Engineer: The target is an HD/PDEase domain-containing protein from unclassified Spirochaetota, possibly a single domain of it: MRKIIFQYCKDMCAGRLARGVDHINRVYHIAKKLADDYDDEVLYAATYLHDVILAEPHQLQSAEKAEAILHEVGFEPDKIKKVKDAILNHIPEGNPSTIEGKMLHDADILDSLGMIGITRLAIGAFFWRGAKTMDEVLKLIREYKNRAEKHLILETAKKFSQERIEFMNRALDELEKEISIVDSL

The starting design is a 93-residue minibinder: QVTEEERASRLRRLQGQLDELYSPLERRIRYYGLGGSNAKEYKEAIEKIIEAIKAIDPDALEKALKEFKKVDSDPPLEFAAQQVLDAYREYKQ

A model of the two together, with the target as the first chain:
Amino acid sequence: MRKIIFQYCKDMCAGRLARGVDHINRVYHIAKKLADDYDDEVLYAATYLHDVILAEPHQLQSAEKAEAILHEVGFEPDKIKKVKDAILNHIPEGNPSTIEGKMLHDADILDSLGMIGITRLAIGAFFWRGAKTMDEVLKLIREYKNRAEKHLILETAKKFSQERIEFMNRALDELEKEISIVDSL
Amino acid sequence: QVTEEERASRLRRLQGQLDELYSPLERRIRYYGLGGSNAKEYKEAIEKIIEAIKAIDPDALEKALKEFKKVDSDPPLEFAAQQVLDAYREYKQ
């Protein structure tokens, strides 16, 4: 069952720059560190299927696609409902109702913080947001960071985020200085 | 049966690459909004790319990209479009 779910993820996310299988693998492993008592089959399915559709509203479309995939592979019906809820609510403003949903939500935010967050958000700024300058990249990274960090739910995630946020702030301040030097030369 | 499974996998990859290309096109129209002569040409060029994606027509996509390059330079968009063309060729084989 996991092999089939992973194959769908691998195929549908193939070639993606900042939202591919690498990102999803990190999210799964981060999520497992956030709580001790959860259903790992629900977490695995929700994590590996949460970004299968990027067209907006991506959380809704991914949840619908995940439901179809999970029915096809014979996933337990009550667990499909939990996976769907987790995916629907994985965006920062989401309100997941289950521990697995909270774990996915917070782990996805954590992978947008720290140095990995800077890198992934810079790629997204150029690729999805059409940024043309480093000033625009910096602005877009700060906007997402400030929005996302406010939405962490689990205390474990808030604790893990502290070092990532502090590093990210220092790095973005340095980037701003470096941009000003290059632009004045 | 192996052929069916491999074809289904290739179709999913093509669909994923089309989705990857489509998402930034919508955002680019939104971010570069209306306001000068280039805004209209930019929007029309992006719309032709979208039409080619919807038609699943790699020749139309290549043509639309050539016309887009006359209006703007966007290497990330061009890279994503090439991934779609490669996935299409793989799917057709």

How does it sit?

Analyst: Every structure and binding outcome here is predicted, and nothing is measured. The binder's helix 1 makes most of the contact. Its S9, R12 and R13 gather around target D11, and its D19 forms a salt bridge with target R16. Further along, binder P24, R27, R28 and Y31 meet the target's F126 to R129 stretch. Helix 4 also touches target F127, and loop residue D72 pairs with target K132.

Engineer: What does the substitution P24I do in the first round?

Analyst: It is predicted to bind better and becomes the reference. Isoleucine only grazes target F127 and W128, where proline rested, though binder E20 now meets target L54 and binder F79 meets target F127. Removing a proline may steady helix 1 by restoring a backbone hydrogen bond.

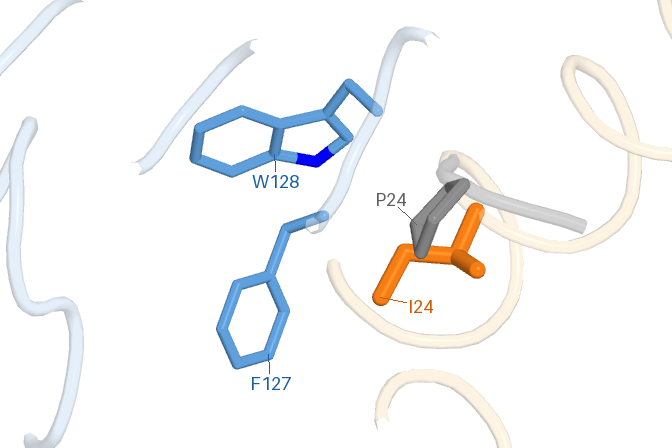
P24I beside target F127 and W128, with the old side chain gray, the new one orange and target residues blue. These views use one predicted model apiece and draw its polar contacts as dashes; some don't hold up in repeat predictions, and the text doesn't count them.

Engineer: And E41A, in helix 2?

Analyst: Predicted affinity is essentially unchanged, so the reference stays. Neither side chain has a lasting contact with the target.

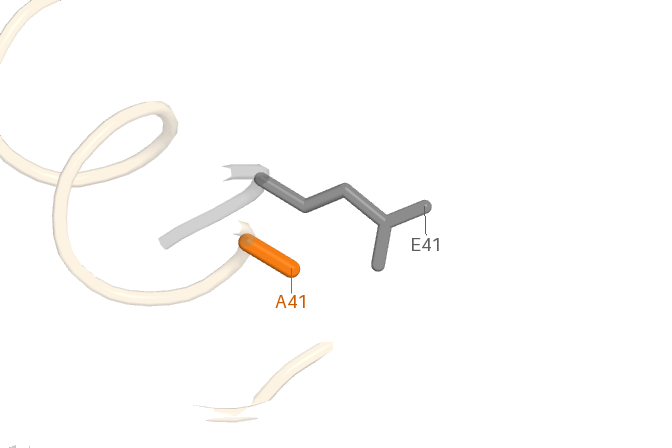
E41A, with no target residue near enough to draw.

Engineer: How about Q15E/R27S/K40E?

Analyst: It outperforms the reference in silico, and all three carry forward. Binder E15 gains a salt bridge with target K65 and lies against target M12. Serine 27 gives up arginine's salt bridge with target E56 but still touches W128, and it removes a positive charge near target R19. Position 40 makes no steady contact. Better charge matching is a plausible cause, but no substitution is isolated.

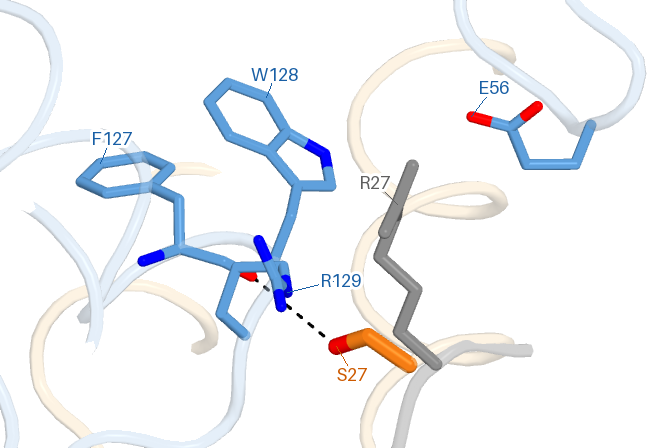
R27S with target E56, F127, W128 and R129.

Engineer: What happens with R12L/E26D?

Analyst: Predicted affinity decreases. Leucine at binder position 12 touches target Y8, D11 and M12 but cannot keep arginine's salt bridge with D11. At 26, the shorter aspartate loses glutamate's hydrogen bond to the backbone of target E56. Either loss could be responsible.

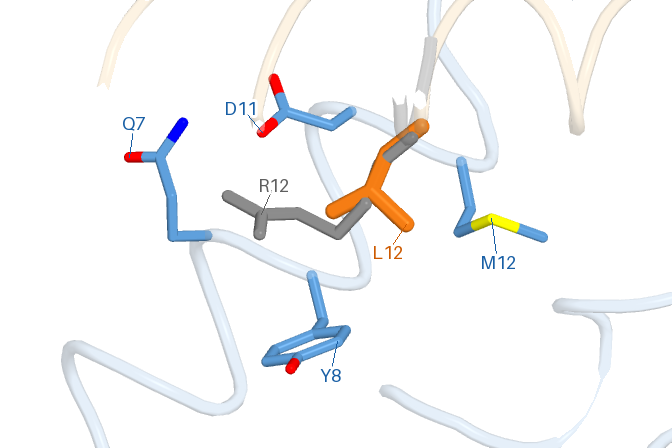
R12L with target Q7, Y8, D11 and M12.

Engineer: And R12F/R30Y?

Analyst: That pair is predicted to bind far worse. Phenylalanine lies against target Y8 and M12, again without the D11 salt bridge. Binder R30 only brushed target E56 and W128, and tyrosine holds no steady contact there. The lost charge pair is a likely contributor, though it may not explain the whole drop.

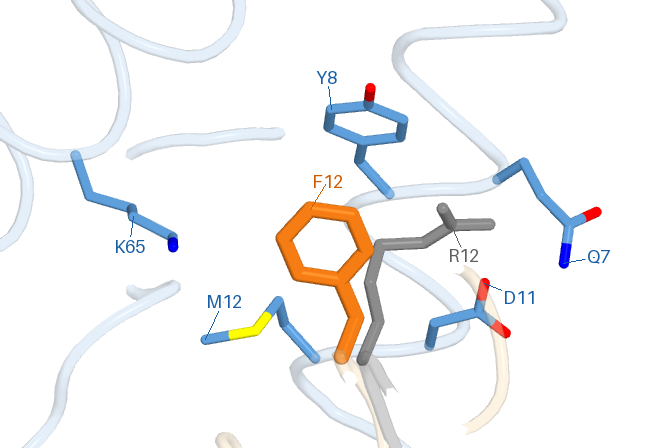
R12F with target Q7, Y8, D11, M12 and K65.

Engineer: The next round is Y31H/N38S/A52Q. How does it fare?

Analyst: It underperforms in silico. Histidine keeps tyrosine's hydrogen bond and packing with target R129, while binder positions 38 and 52 stay out of contact. Elsewhere some contacts form, but binder Q17 loses its hydrogen bond to target A14 and binder P76 leaves target F127. The contacts do not single out a cause.

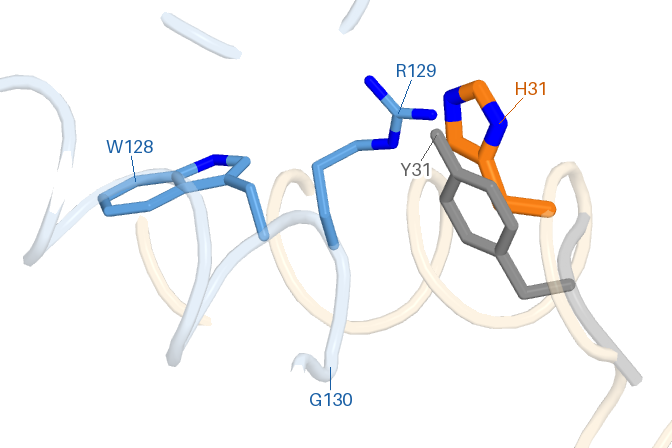
Y31H with target W128, R129 and G130.

Engineer: What about S9M/G16R?

Analyst: It is computed to be highly unfavorable, and the binder cannot be placed reliably, so its new contacts are unknown. Methionine cannot replace serine's hydrogen bond to target D11. Binder G16 sits close to target M12 and R16, so an arginine there might crowd the surface and bring like charges together.

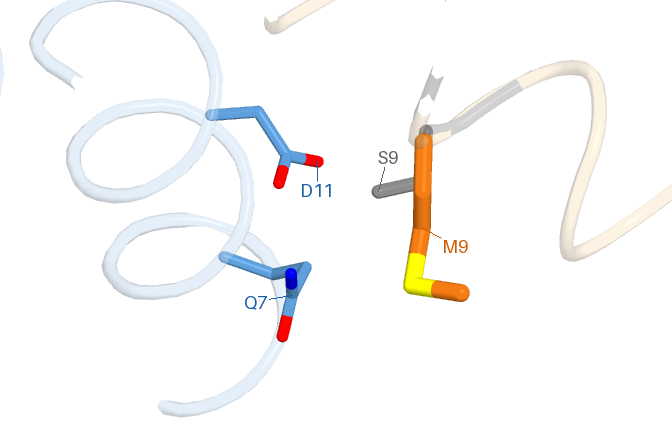
S9M laid onto the earlier design's pose, with target Q7 and D11.

Engineer: And R13A/S27G/F79Y?

Analyst: The combination is predicted to be damaging. Alanine 13 loses arginine's salt bridge with target D11, and glycine 27 hardly reaches target W128. Tyrosine 79 still meets target F127, as phenylalanine did. I suspect the first two, especially as glycine also tends to loosen a helix.

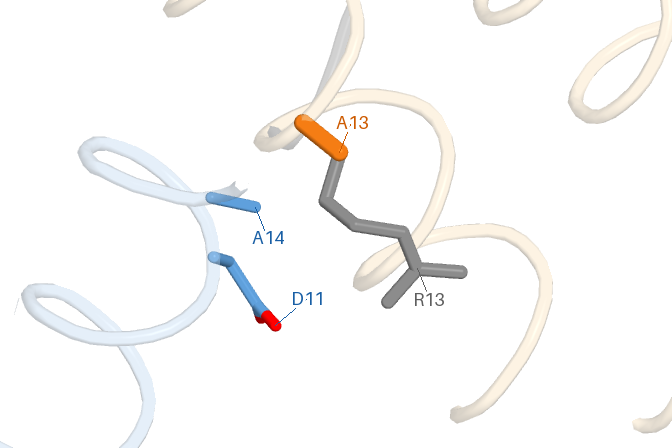
R13A with target D11 and A14.

Engineer: What comes of E26Q/E41A?

Analyst: Predicted affinity increases, making this the reference. Glutamine 26 keeps the hydrogen bond to the backbone of target E56 and now nestles against A55 and E56. Binder E20 and S27 also gain contacts with target W128. E41A alone made no difference earlier, so E26Q is the likelier cause, perhaps because it retains glutamate's reach without putting a negative charge beside E56.

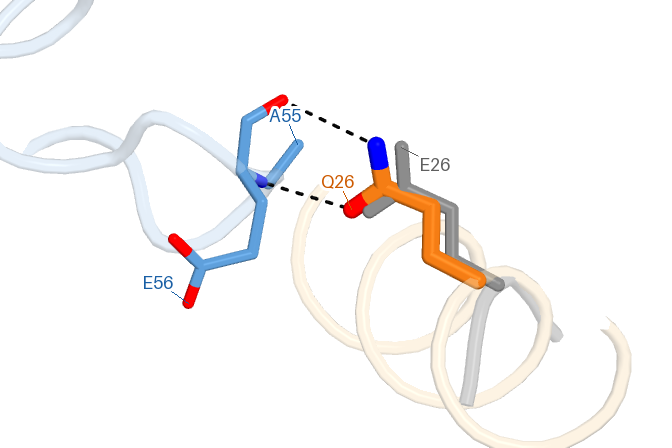
E26Q with target A55 and E56.

Engineer: And A52Q by itself?

Analyst: It is predicted to bind much worse. Neither residue at this helix 2 position touches the target, yet the interface rearranges. Despite some new contacts, binder E15 loses target K65, Q17 loses target A14, and Q26 loses target A55. The larger side chain may disturb the binder's own helix packing. It could also have contributed to the decline with Y31H/N38S/A52Q.

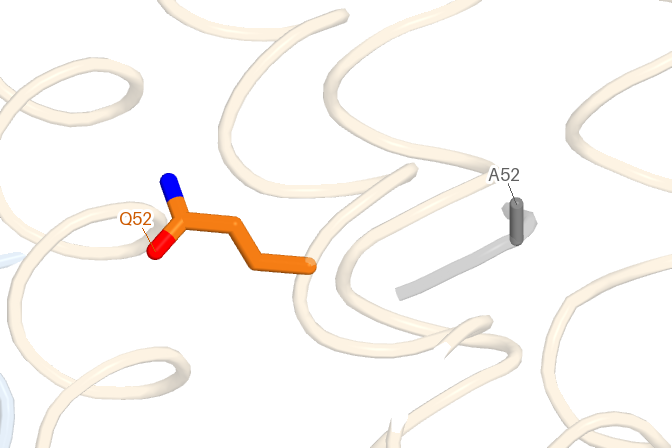
A52Q, with the old binder laid onto the new pose and no target residue near enough to draw.

Engineer: How does E15N/S27G/Y31W compare?

Analyst: It underperforms the reference in silico. Asparagine 15 loses the salt bridge with target K65, and glycine 27 loses the hydrogen bond to the backbone of target W128. Tryptophan 31 fails to hold tyrosine's place against target R129 and G130. Binder E20, S23 and I24 also let go of W128, so the blame cannot be apportioned.

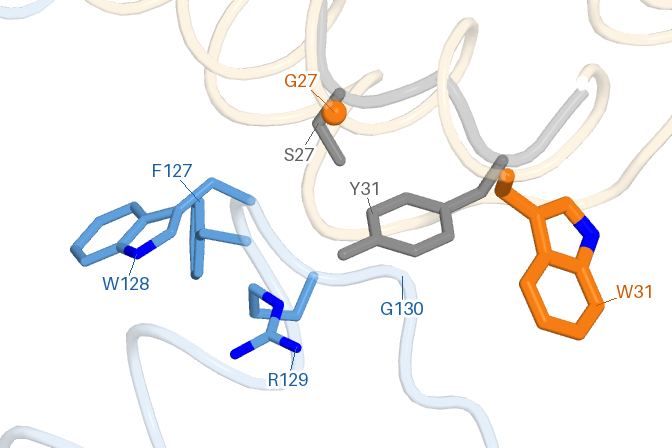
Y31W and S27G with target F127, W128, R129 and G130.

Engineer: What does N38S do alone?

Analyst: It is predicted to be tolerated, with no real gain, and the reference stands. This binder loop position has no steady target contact with either residue.

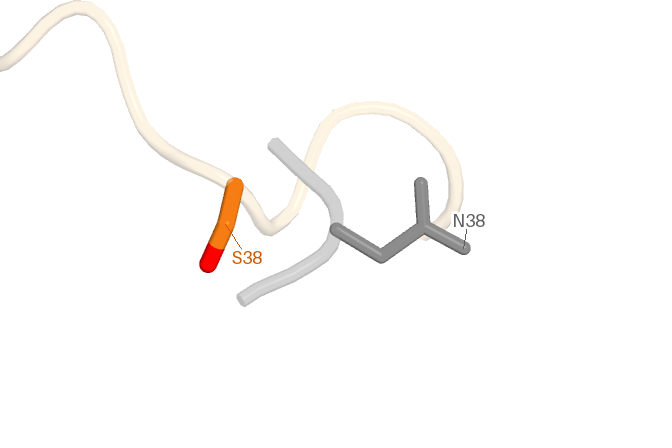
N38S, with no target residue near enough to draw.

Engineer: And R12Y?

Analyst: This is computed to be unfavorable. Tyrosine keeps contact with target Y8 but loses D11, and binder R28 drops its hydrogen bond to the backbone of target F126. With position 12 isolated, the result suggests that an aromatic ring cannot make up for arginine's salt bridge.

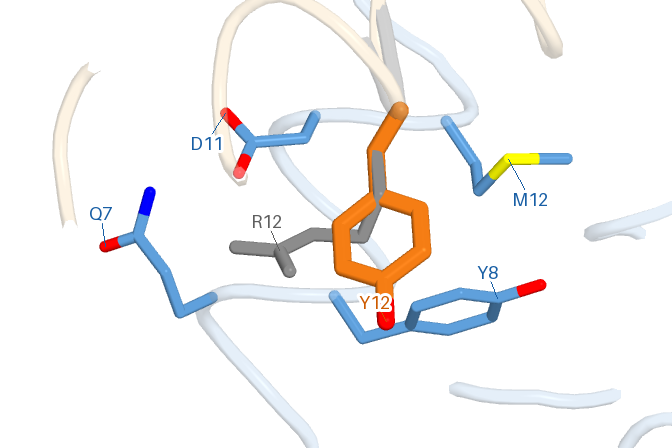
R12Y with target Q7, Y8, D11 and M12.

Engineer: What about Q26L/Y31W?

Analyst: Predicted affinity falls. Leucine 26 has no polar group for the backbone of target E56, and it loses glutamine's packing there too. Tryptophan 31 only skims target R129 and G130. Both designs with that tryptophan lose tyrosine's close fit, though neither tests it alone.

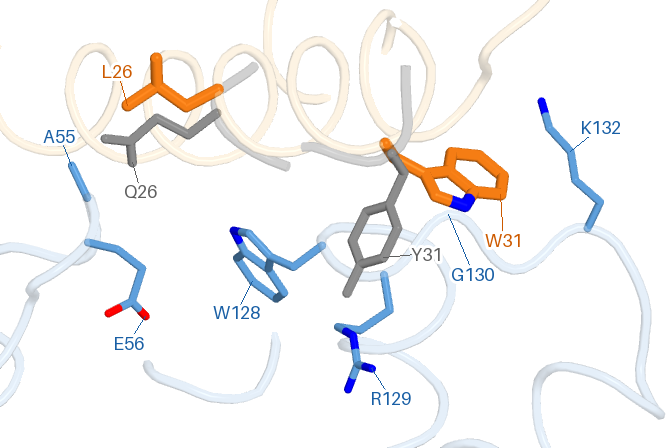
Y31W and Q26L with target A55, E56, W128, R129, G130 and K132.

Engineer: And R12M/Y22G?

Analyst: The pair is predicted to be severely damaging. Methionine touches target Y8, D11 and M12, but like the other uncharged replacements it forms no salt bridge. Glycine 22 removes tyrosine's contact with target A55 and may weaken the middle of helix 1.

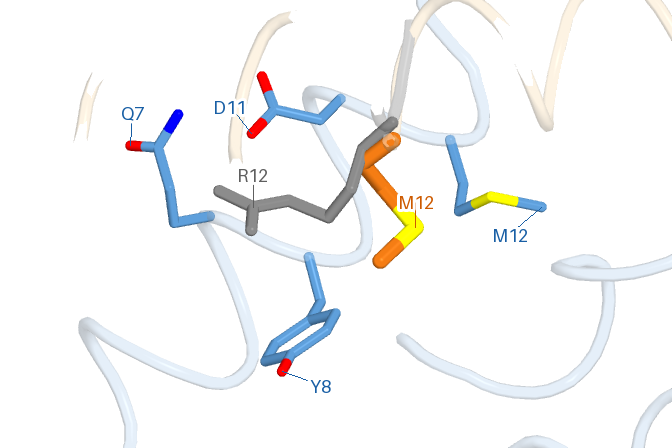
R12M with target Q7, Y8, D11 and M12.

Engineer: How does Y42F fare?

Analyst: It performs about the same in silico and is not kept. Neither ring at this helix 2 position engages the target, and the hydroxyl appears dispensable.

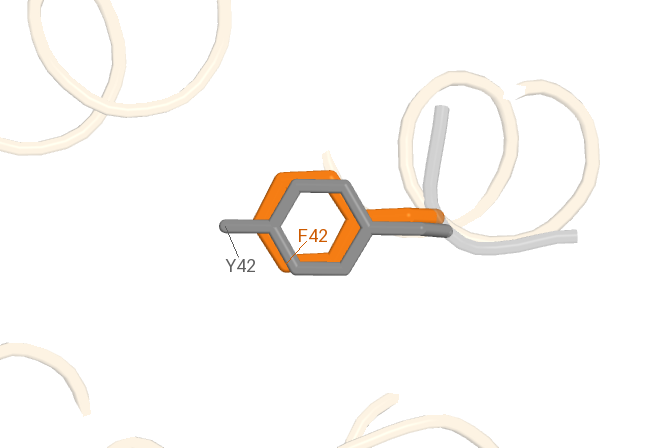
Y42F, with no target residue near enough to draw.

Engineer: And K48Y/Y91D?

Analyst: It is predicted to be advantageous and becomes the reference. Neither position, in helices 2 and 4, contacts the target before or after. Elsewhere, binder S23 and S73 gain hydrogen bonds with target L54 and K132, and binder R28 meets target G130. The effect seems indirect, and the contacts do not reveal which substitution produces it.

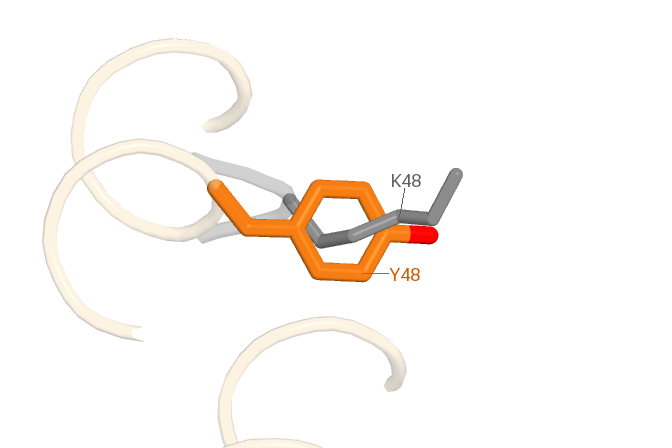
K48Y, with no target residue near enough to draw.

Engineer: Which design is best overall?

Analyst: That last one, carrying Q15E/P24I/E26Q/R27S/K40E/E41A/K48Y/Y91D. It is predicted to bind far better than the start, with a confidently modelled interface. Its sequence is: QVTEEERASRLRRLEGQLDELYSILQSRIRYYGLGGSNAEAYKEAIEYIIEAIKAIDPDALEKALKEFKKVDSDPPLEFAAQQVLDAYREDKQ

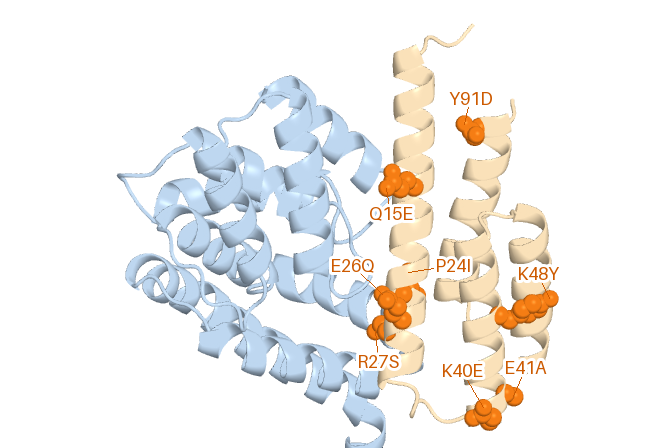
The final complex, with the target pale blue, the binder pale orange and side chains that differ from the start as orange spheres.

Engineer: So what does this target want from a binder?

Analyst: The predictions favor an unbroken helix 1 with well-matched charges. Arginines at binder positions 12 and 13 pair with target D11, supported by S9. Acidic side chains at 15, 19 and 72 meet target K65, R16 and K132, although positions 19 and 72 are never varied.

Along the target's L54 to E56 loop, the favored design offers Y22 for packing, and S23 and a neutral, polar Q26 for backbone hydrogen bonds. Around target F127 and W128, it uses hydrophobic I24, P76 and F79, with a small polar S27 and with R28 bonding to the backbone. Binder Y31 rests against target R129.

The predictions argue against uncharged residues at 12, proline at 24, and glutamine in place of alanine at 52, even though that position is outside the interface. On evidence from combined substitutions only, they also disfavor glycine at 22 or 27, shorter or nonpolar residues at 26, tryptophan at 31, loss of charge at 13 or 15, and bulky residues at 9 and 16.